The target was the bacterial small ribosomal subunit protein bS16.

Target sequence: MVRIRLARGGAKKRPFYQIIVTDNHQARDGRFIERVGFFNPLATGQAVDLRLNMDRILYWINHGAKMSERLYALIKSAKNKSQYSSAG

Starting antibody Fv, with VH and VL each numbered sequentially: VH: QVQLVQSGAEVKKPGSSVKVSCKASGGTARDLYIHWVRQAPGQGLEYLGYIAPTFDYTNYNEKFKGRVTITADKSTSTAYMELSSLRSEDTAVYYCARHDLGGGPATRMYWGQGTMVTVSS VL: DVVMTQSPLSLPVTLGQPASISCRSSQSLLDIYGHTELYWFQQRPGQSPRRLIYKVSNRDSGVPDRFSGSGSGTDFTLKISRVEAEDVGVYYCMQMRFSPYTFGQGTKLEIK

In silico complex, binder last:
């Protein structure tokens, strides 16, 4: 099953999340199909805390990928702060 | 069951704007994409852009970026396409099409009846 | 923009005979994930377009099995095994891999 989810990275006590498309068959080795954004919960002020490549996210949903509830909530809440898309 | 009903035909002067509506009835508001496509008289189909209503995200054909605005009102299940700075070459039938978030192996696509927009000087 | 080129643009066909419409893209529609975003639409006289085929070869619900799609990469074909009177109209291929999405010029199918 293909999923779109947050993958924790960064350092201890300094979390940083990649937003990745994965196949559940690959979950053990940390491989992913595509990176479609990032979330930095430590961003403050004018720093970008969330970047989304929405065209790619929608592409994967259209091809049957399931979005994690955490990511869905994050995307929904982002409309109240700033709207942002990675254009490359 | 899902039907897309568009607003009626319009006649506009060059330089003005038009806003076409597309209301979904008999279905859900879980559209993945709502597309806008146009067809000039006797010509082929041309893609304008889409809105993903769940995320209020839009993507426009660059040819029309700056002149086209696509919006959606989830409470009324209605999408809108506004085209500004109209020119005679914008005379066309404008269609909305729903590409829904299907739960099966295939998505479904429904089209509105079309809205004729005539731009005459 | 990706250019979609259809051939022929006018297709007179005898009722009950097969028809074949070619569509060529200026760039490959096969992405690195193995998806090919090539679609076929039918527009009957005076009607809105209707999707027939999605992702090269998959018929939409309610599309008769006399319609079939095939192809890969840059070359695609829509076939109608036995043309019926209701098949009169214009047929478009469309790519949805590269923004902006683009259609072919259309193939007008008529009964001769």

All structures and binding outcomes here were predicted by computation, and none was measured.

The first step changed Y to S at VH position 50, which, according to the structural model, decreased binding. The tyrosine, in CDR-H2, had hydrogen-bonded to target D55 and rested against target L58, whereas the serine variant could not be placed with confidence. Serine kept a hydroxyl but probably lacked the reach and surface to do either job. The starting design remained the template, the best design so far and the base for the next substitution.

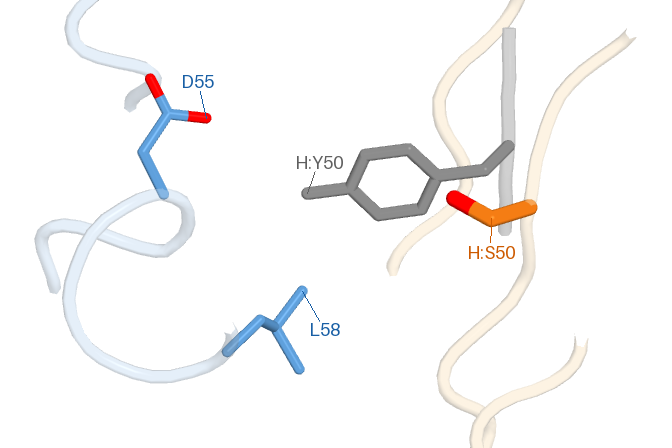
Y to S at VH position 50, with the old side chain in gray, the new one in orange, and target D55 and L58 in blue. In every panel, a dashed line is a polar contact in that particular model; the discussion ignores those that don't recur across predictions.

The variant with A to N at VH position 52 gave a predicted gain in affinity. Both residues lay against target L58, so the contact changes were elsewhere. VH F55 and VH Y57 reached target Y84, and VH F55 met target K76 while leaving target L58 and I61; VL K55 left target H63. The larger, polar asparagine may have adjusted how CDR-H2 sat on the target. This variant became the template.

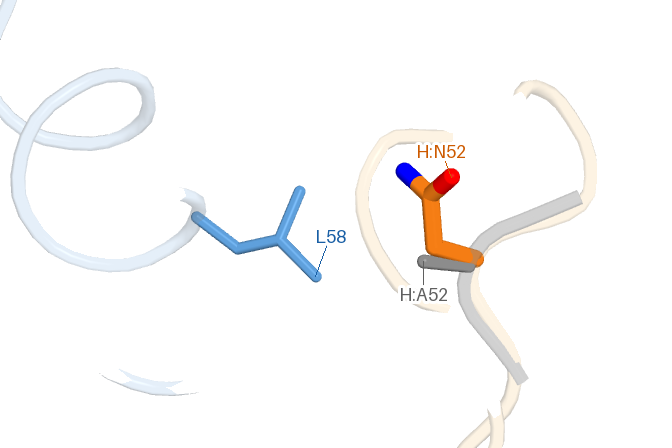
A to N at VH position 52, beside target L58.

Against the new template, Y to P at VH position 33 was predicted to lose heavily on binding. This CDR-H1 tyrosine had hydrogen-bonded to the backbone of target L58 and Y59 and leaned on target L58 and N62. No reliable pose emerged with proline, which restricts the backbone and lacks an amide hydrogen. The harm may have come more from distorting the loop than from removing the tyrosine.

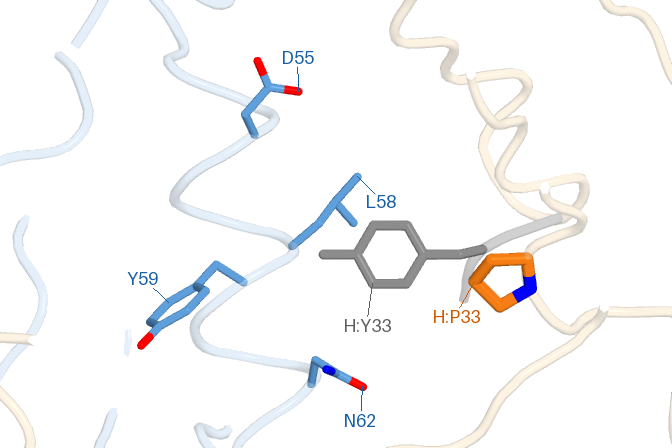
Y to P at VH position 33, overlaid on the earlier design's pose, with target D55, L58, Y59 and N62.

Once D to I at VL position 31 was introduced, the modelled interaction weakened sharply. The aspartate, in CDR-L1, had formed a hydrogen bond with target Y59, and the variant had no dependable placement. An isoleucine side chain cannot accept a bond from a tyrosine hydroxyl, which suggested that this spot needed a polar partner.

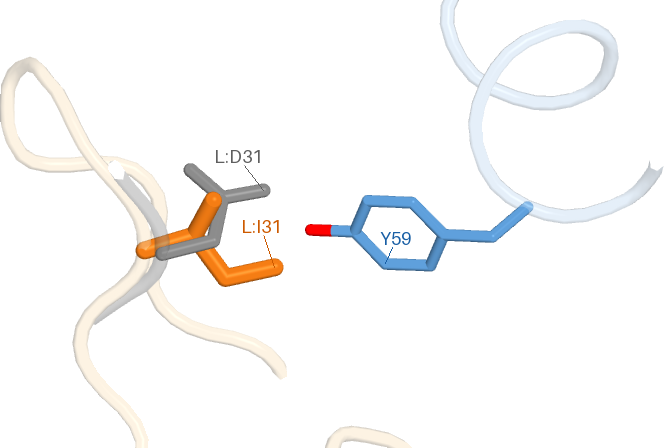
D to I at VL position 31, overlaid on the earlier design's pose, with target Y59.

Compared with the template, the binder carrying G to P at VH position 103 showed a large loss of predicted affinity. The CDR-H3 glycine had only grazed target N62, and proline made no lasting contact. VH L101 picked up target N62, but VH L32 came off target I61 and N62, and VH Y33 lost its bond to the backbone of target Y59. Stiffening CDR-H3 plausibly disturbed the fit of neighbouring CDR-H1.

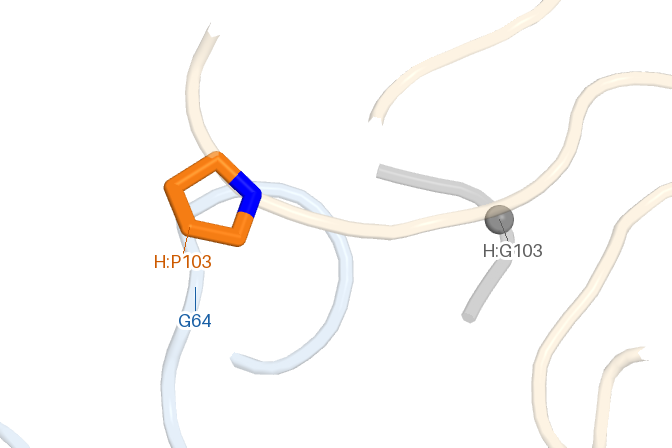
G to P at VH position 103, with the old binder overlaid on the new pose, near target G64.

Given G to Y at VH position 104, the model expected essentially unaltered binding. A backbone hydrogen bond between the glycine and target N62 gave way to tyrosine packing against the same residue. VL K55 regained target H63, while VH P105 left target N62 and VL E37 left target Y59. The gains and losses seemed to cancel, and the substitution was not carried forward.

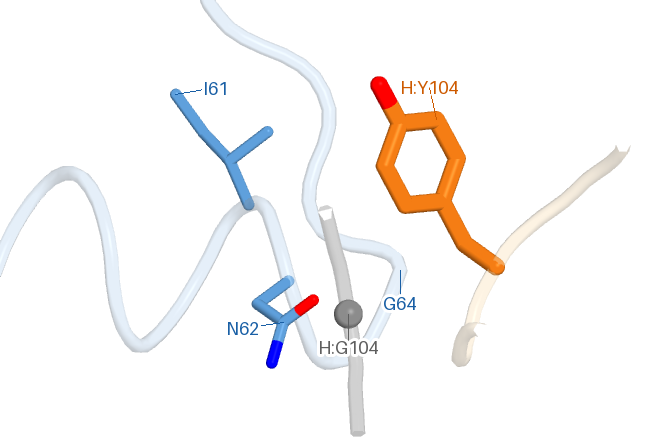
G to Y at VH position 104, with the old binder overlaid on the new pose, near target I61, N62 and G64.

According to the structural model, F to M at VH position 55 greatly decreased binding. This CDR-H2 phenylalanine had nestled among target M54, M67, Y72, I75 and K76, with a backbone hydrogen bond to target Y84. The methionine variant yielded no trustworthy pose. Although hydrophobic, its flexible chain probably filled this largely nonpolar patch less well than a broad, rigid ring.

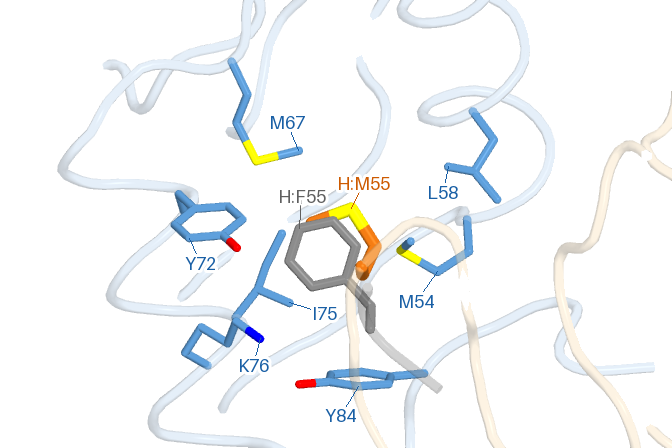
F to M at VH position 55, among target M54, L58, M67, Y72, I75, K76 and Y84.

The next step, L to Q at VH position 32, gave a computed loss in affinity. Leucine had covered target I61 and N62, while the more polar glutamine held no stable contact. VH R30 gained target E69 and Y72, and VH D31 gained target I61, but VH Y33 and VH T54 lost hydrogen bonds to target Y59 and K76, respectively. The new CDR-H1 contacts apparently did not repay the losses, and the template kept its leucine.

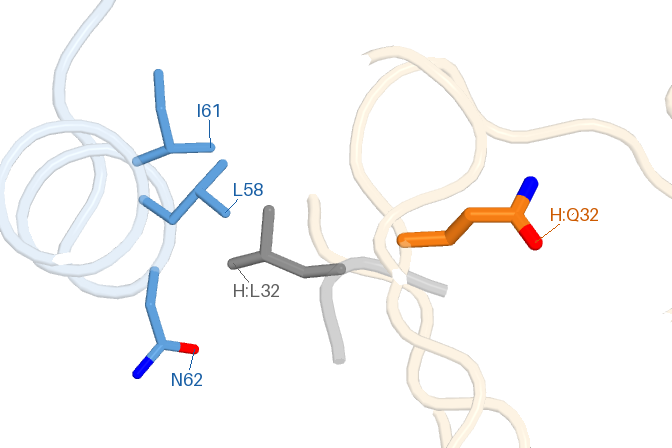
L to Q at VH position 32, with target L58, I61 and N62.

Against the template, Y to L at VH position 33 was predicted to win on binding. Leucine kept the packing against target L58 but gave up the tyrosine's bonds to the target backbone and its contact with target N62. The pose shifted: VH R30 formed a salt bridge with target E69 and lay against target Y72, and VH D31 met target I61. Meanwhile VH L32 left target I61 and N62, and VH T54 lost its backbone bond to target K76. A smaller nonpolar side chain may have allowed better seating without proline's backbone constraint. This variant, which retained VH N52, became the template.

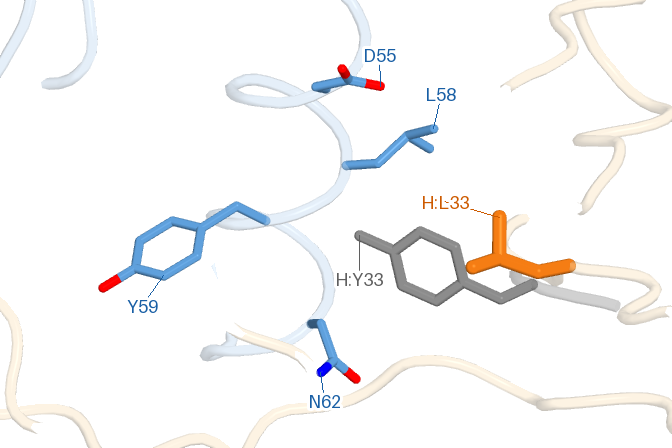
Y to L at VH position 33, with target D55, L58, Y59 and N62.

Once Y to R at VL position 39 was introduced, the predicted interaction weakened. The tyrosine had only brushed target N62, and arginine made a hydrogen bond to target H63. However, the binder moved, and although VH L33 gained target N62, VH Y50 lost target L58, VH L101 lost target I61, and VL D31 lost its bond to target Y59. The local gain seemed to cost more across the rest of the interface.

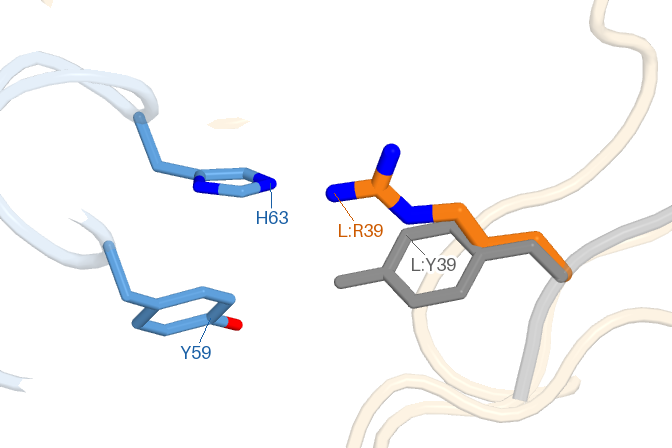
Y to R at VL position 39, with the old binder overlaid on the new pose, near target Y59 and H63.

Relative to the template, the binder carrying R to E at VH position 30 showed a steep loss of modelled affinity. Arginine had paired with target E69 and rested on target Y72; glutamate kept neither contact. In the altered pose, VH Y50 also left target L58 and VH L101 left target I61. Reversing the charge likely turned attraction to target E69 into repulsion.

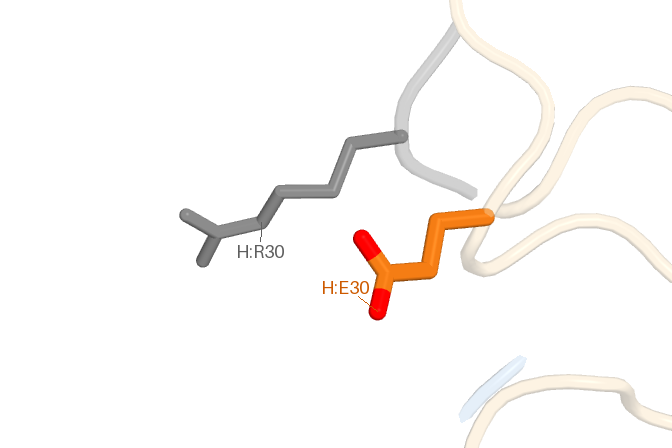
R to E at VH position 30, with the old binder overlaid on the new pose and no target residue near enough to draw.

Given G to L at VH position 102, the model expected diminished binding. The glycine had made a backbone hydrogen bond with target N62, while leucine found no consistent partner. The binder repositioned, bringing VH L33 onto target N62 but taking VH R30 off target E69 and Y72 and VH D31 off target I61. This part of CDR-H3 may have relied on glycine's small size or backbone freedom.

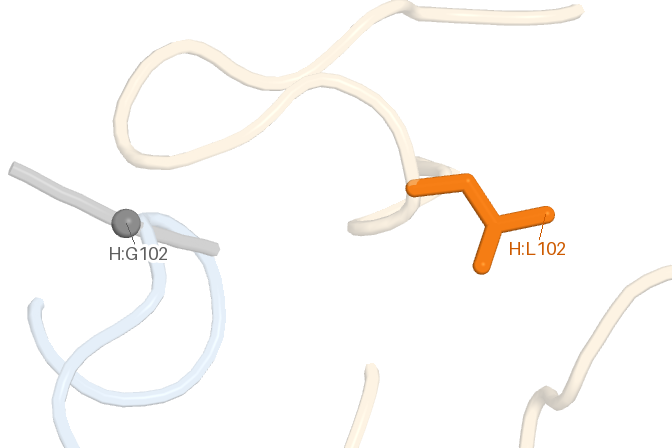
G to L at VH position 102, with the old binder overlaid on the new pose and no target residue within drawing range.

According to the structural model, D to E at VH position 56 decreased binding. The CDR-H2 aspartate had sat against target K81, and the longer glutamate instead formed a salt bridge with target K79. The accompanying shift cost VH R30 its contacts with target E69 and Y72, and VH Y50 its packing against target L58. Even with the charge conserved, the extra length appeared to favor a poorer overall fit.

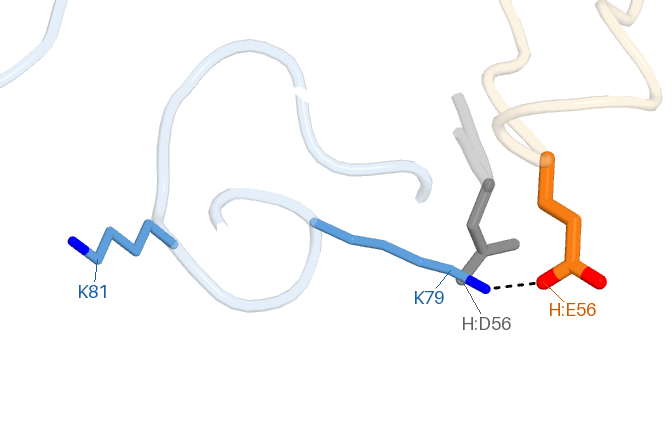
D to E at VH position 56, with target K79 and K81.

The variant with F to R at VH position 55 gave a large predicted loss in affinity. In this template, phenylalanine still occupied the patch around target M54, M67, Y72 and I75, with backbone bonds to target K81 and Y84. The arginine variant could not be positioned reliably. Burying a charge there would probably be costly, and together with the methionine result this pointed to a need for the ring's shape as well as its nonpolar character.

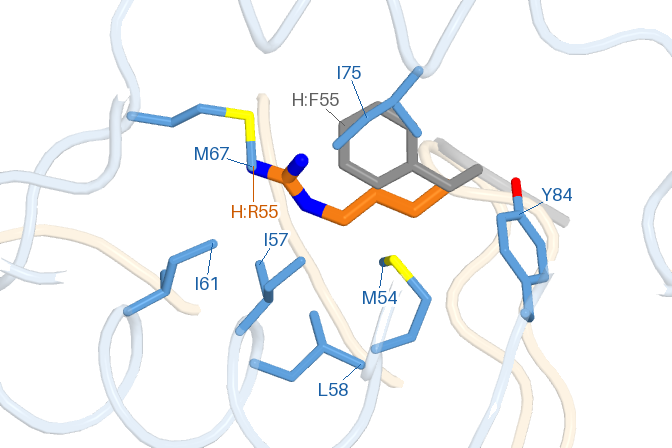
F to R at VH position 55, overlaid on the earlier design's pose, with target M54, I57, L58, I61, M67, I75 and Y84.

Against the template, D to S at VH position 56 was predicted to lose by a wide margin. Serine did not maintain the contact with target K81. The pose changed, removing the salt bridge between VH R30 and target E69 and the backbone bond between VH F55 and target Y84. Since glutamate had done less harm, this position seemed to prefer a negative charge near the target's lysines, ideally at aspartate's length.

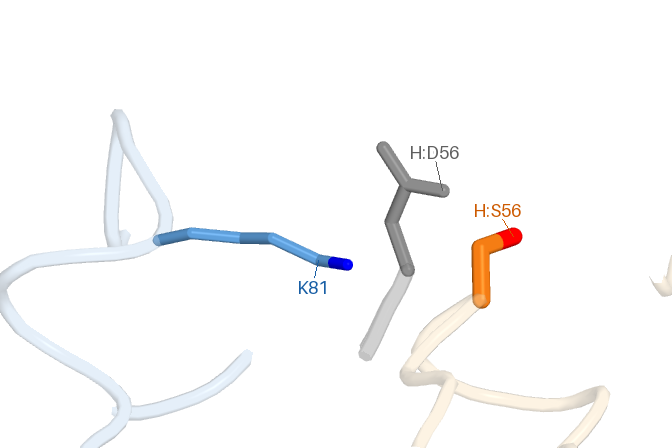
D to S at VH position 56, beside target K81.

Once T to N at VH position 107 was introduced, the modelled interaction strengthened. The CDR-H3 threonine had made no persistent contact, whereas asparagine hydrogen-bonded to target N62, as VL E37 and VL Y39 now also did. The backbone bond of VH F55 moved from target Y84 to Q83, and VL Y33 stopped packing against target E34. The longer amide, able to donate and accept hydrogen bonds, may have helped organize a polar network spanning both chains. This substitution was kept.

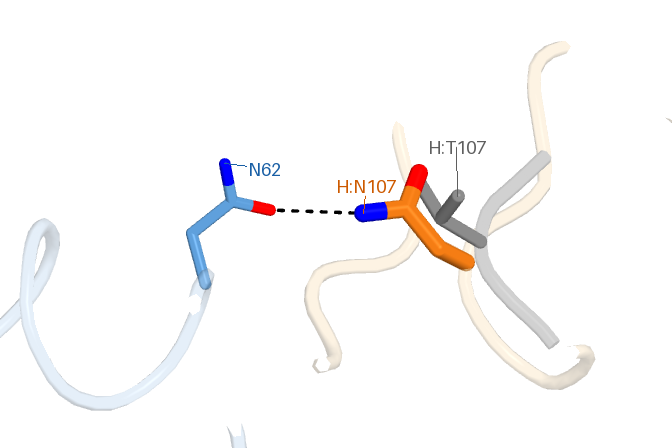
T to N at VH position 107, beside target N62.

The best design overall combined A to N at VH position 52, Y to L at VH position 33 and T to N at VH position 107. It had a confidently modelled interface and was predicted to bind far better than the starting design.

Final sequence: VH: QVQLVQSGAEVKKPGSSVKVSCKASGGTARDLLIHWVRQAPGQGLEYLGYINPTFDYTNYNEKFKGRVTITADKSTSTAYMELSSLRSEDTAVYYCARHDLGGGPANRMYWGQGTMVTVSS VL: DVVMTQSPLSLPVTLGQPASISCRSSQSLLDIYGHTELYWFQQRPGQSPRRLIYKVSNRDSGVPDRFSGSGSGTDFTLKISRVEAEDVGVYYCMQMRFSPYTFGQGTKLEIK

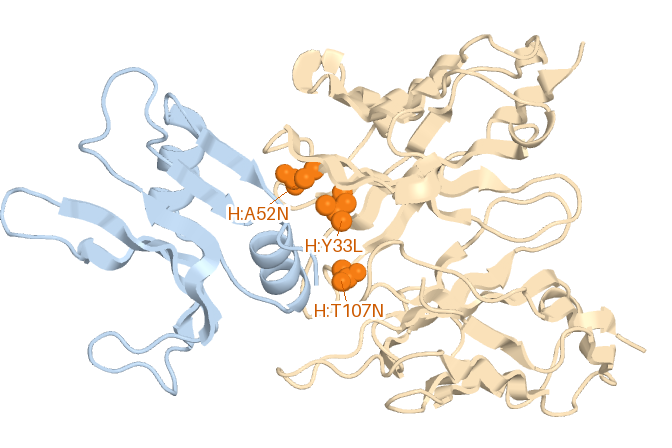
The whole final complex, with the target in pale blue, the binder in pale orange and the side chains that differ from the start as orange spheres.

Taken together, the predictions favored nonpolar packing on the target's helices, bordered by well-matched polar groups. The packing came from phenylalanine at VH 55 against target M54, M67, Y72 and I75, and from VH L33, Y50, N52, Y57 and L101 around target L58. Among the polar contacts, VH Y50, Y57 and N59 bonded to target D55, VL D31 and H35 to target Y59, and VH N107 with VL E37 and Y39 to target N62. The preferred charges were arginine at VH 30, facing target E69, and a short acidic residue at VH 56, although the latter was not among the final direct contacts.

The predictions disfavored methionine or arginine at VH 55, a small side chain at VH 50, a nonpolar one at VL 31, glutamine at VH 32, proline at VH 33 or 103, and bulk at VH 102. They also weighed against gaining a local hydrogen bond or salt bridge, as with arginine at VL 39 or glutamate at VH 56, when the binder gave up established contacts elsewhere.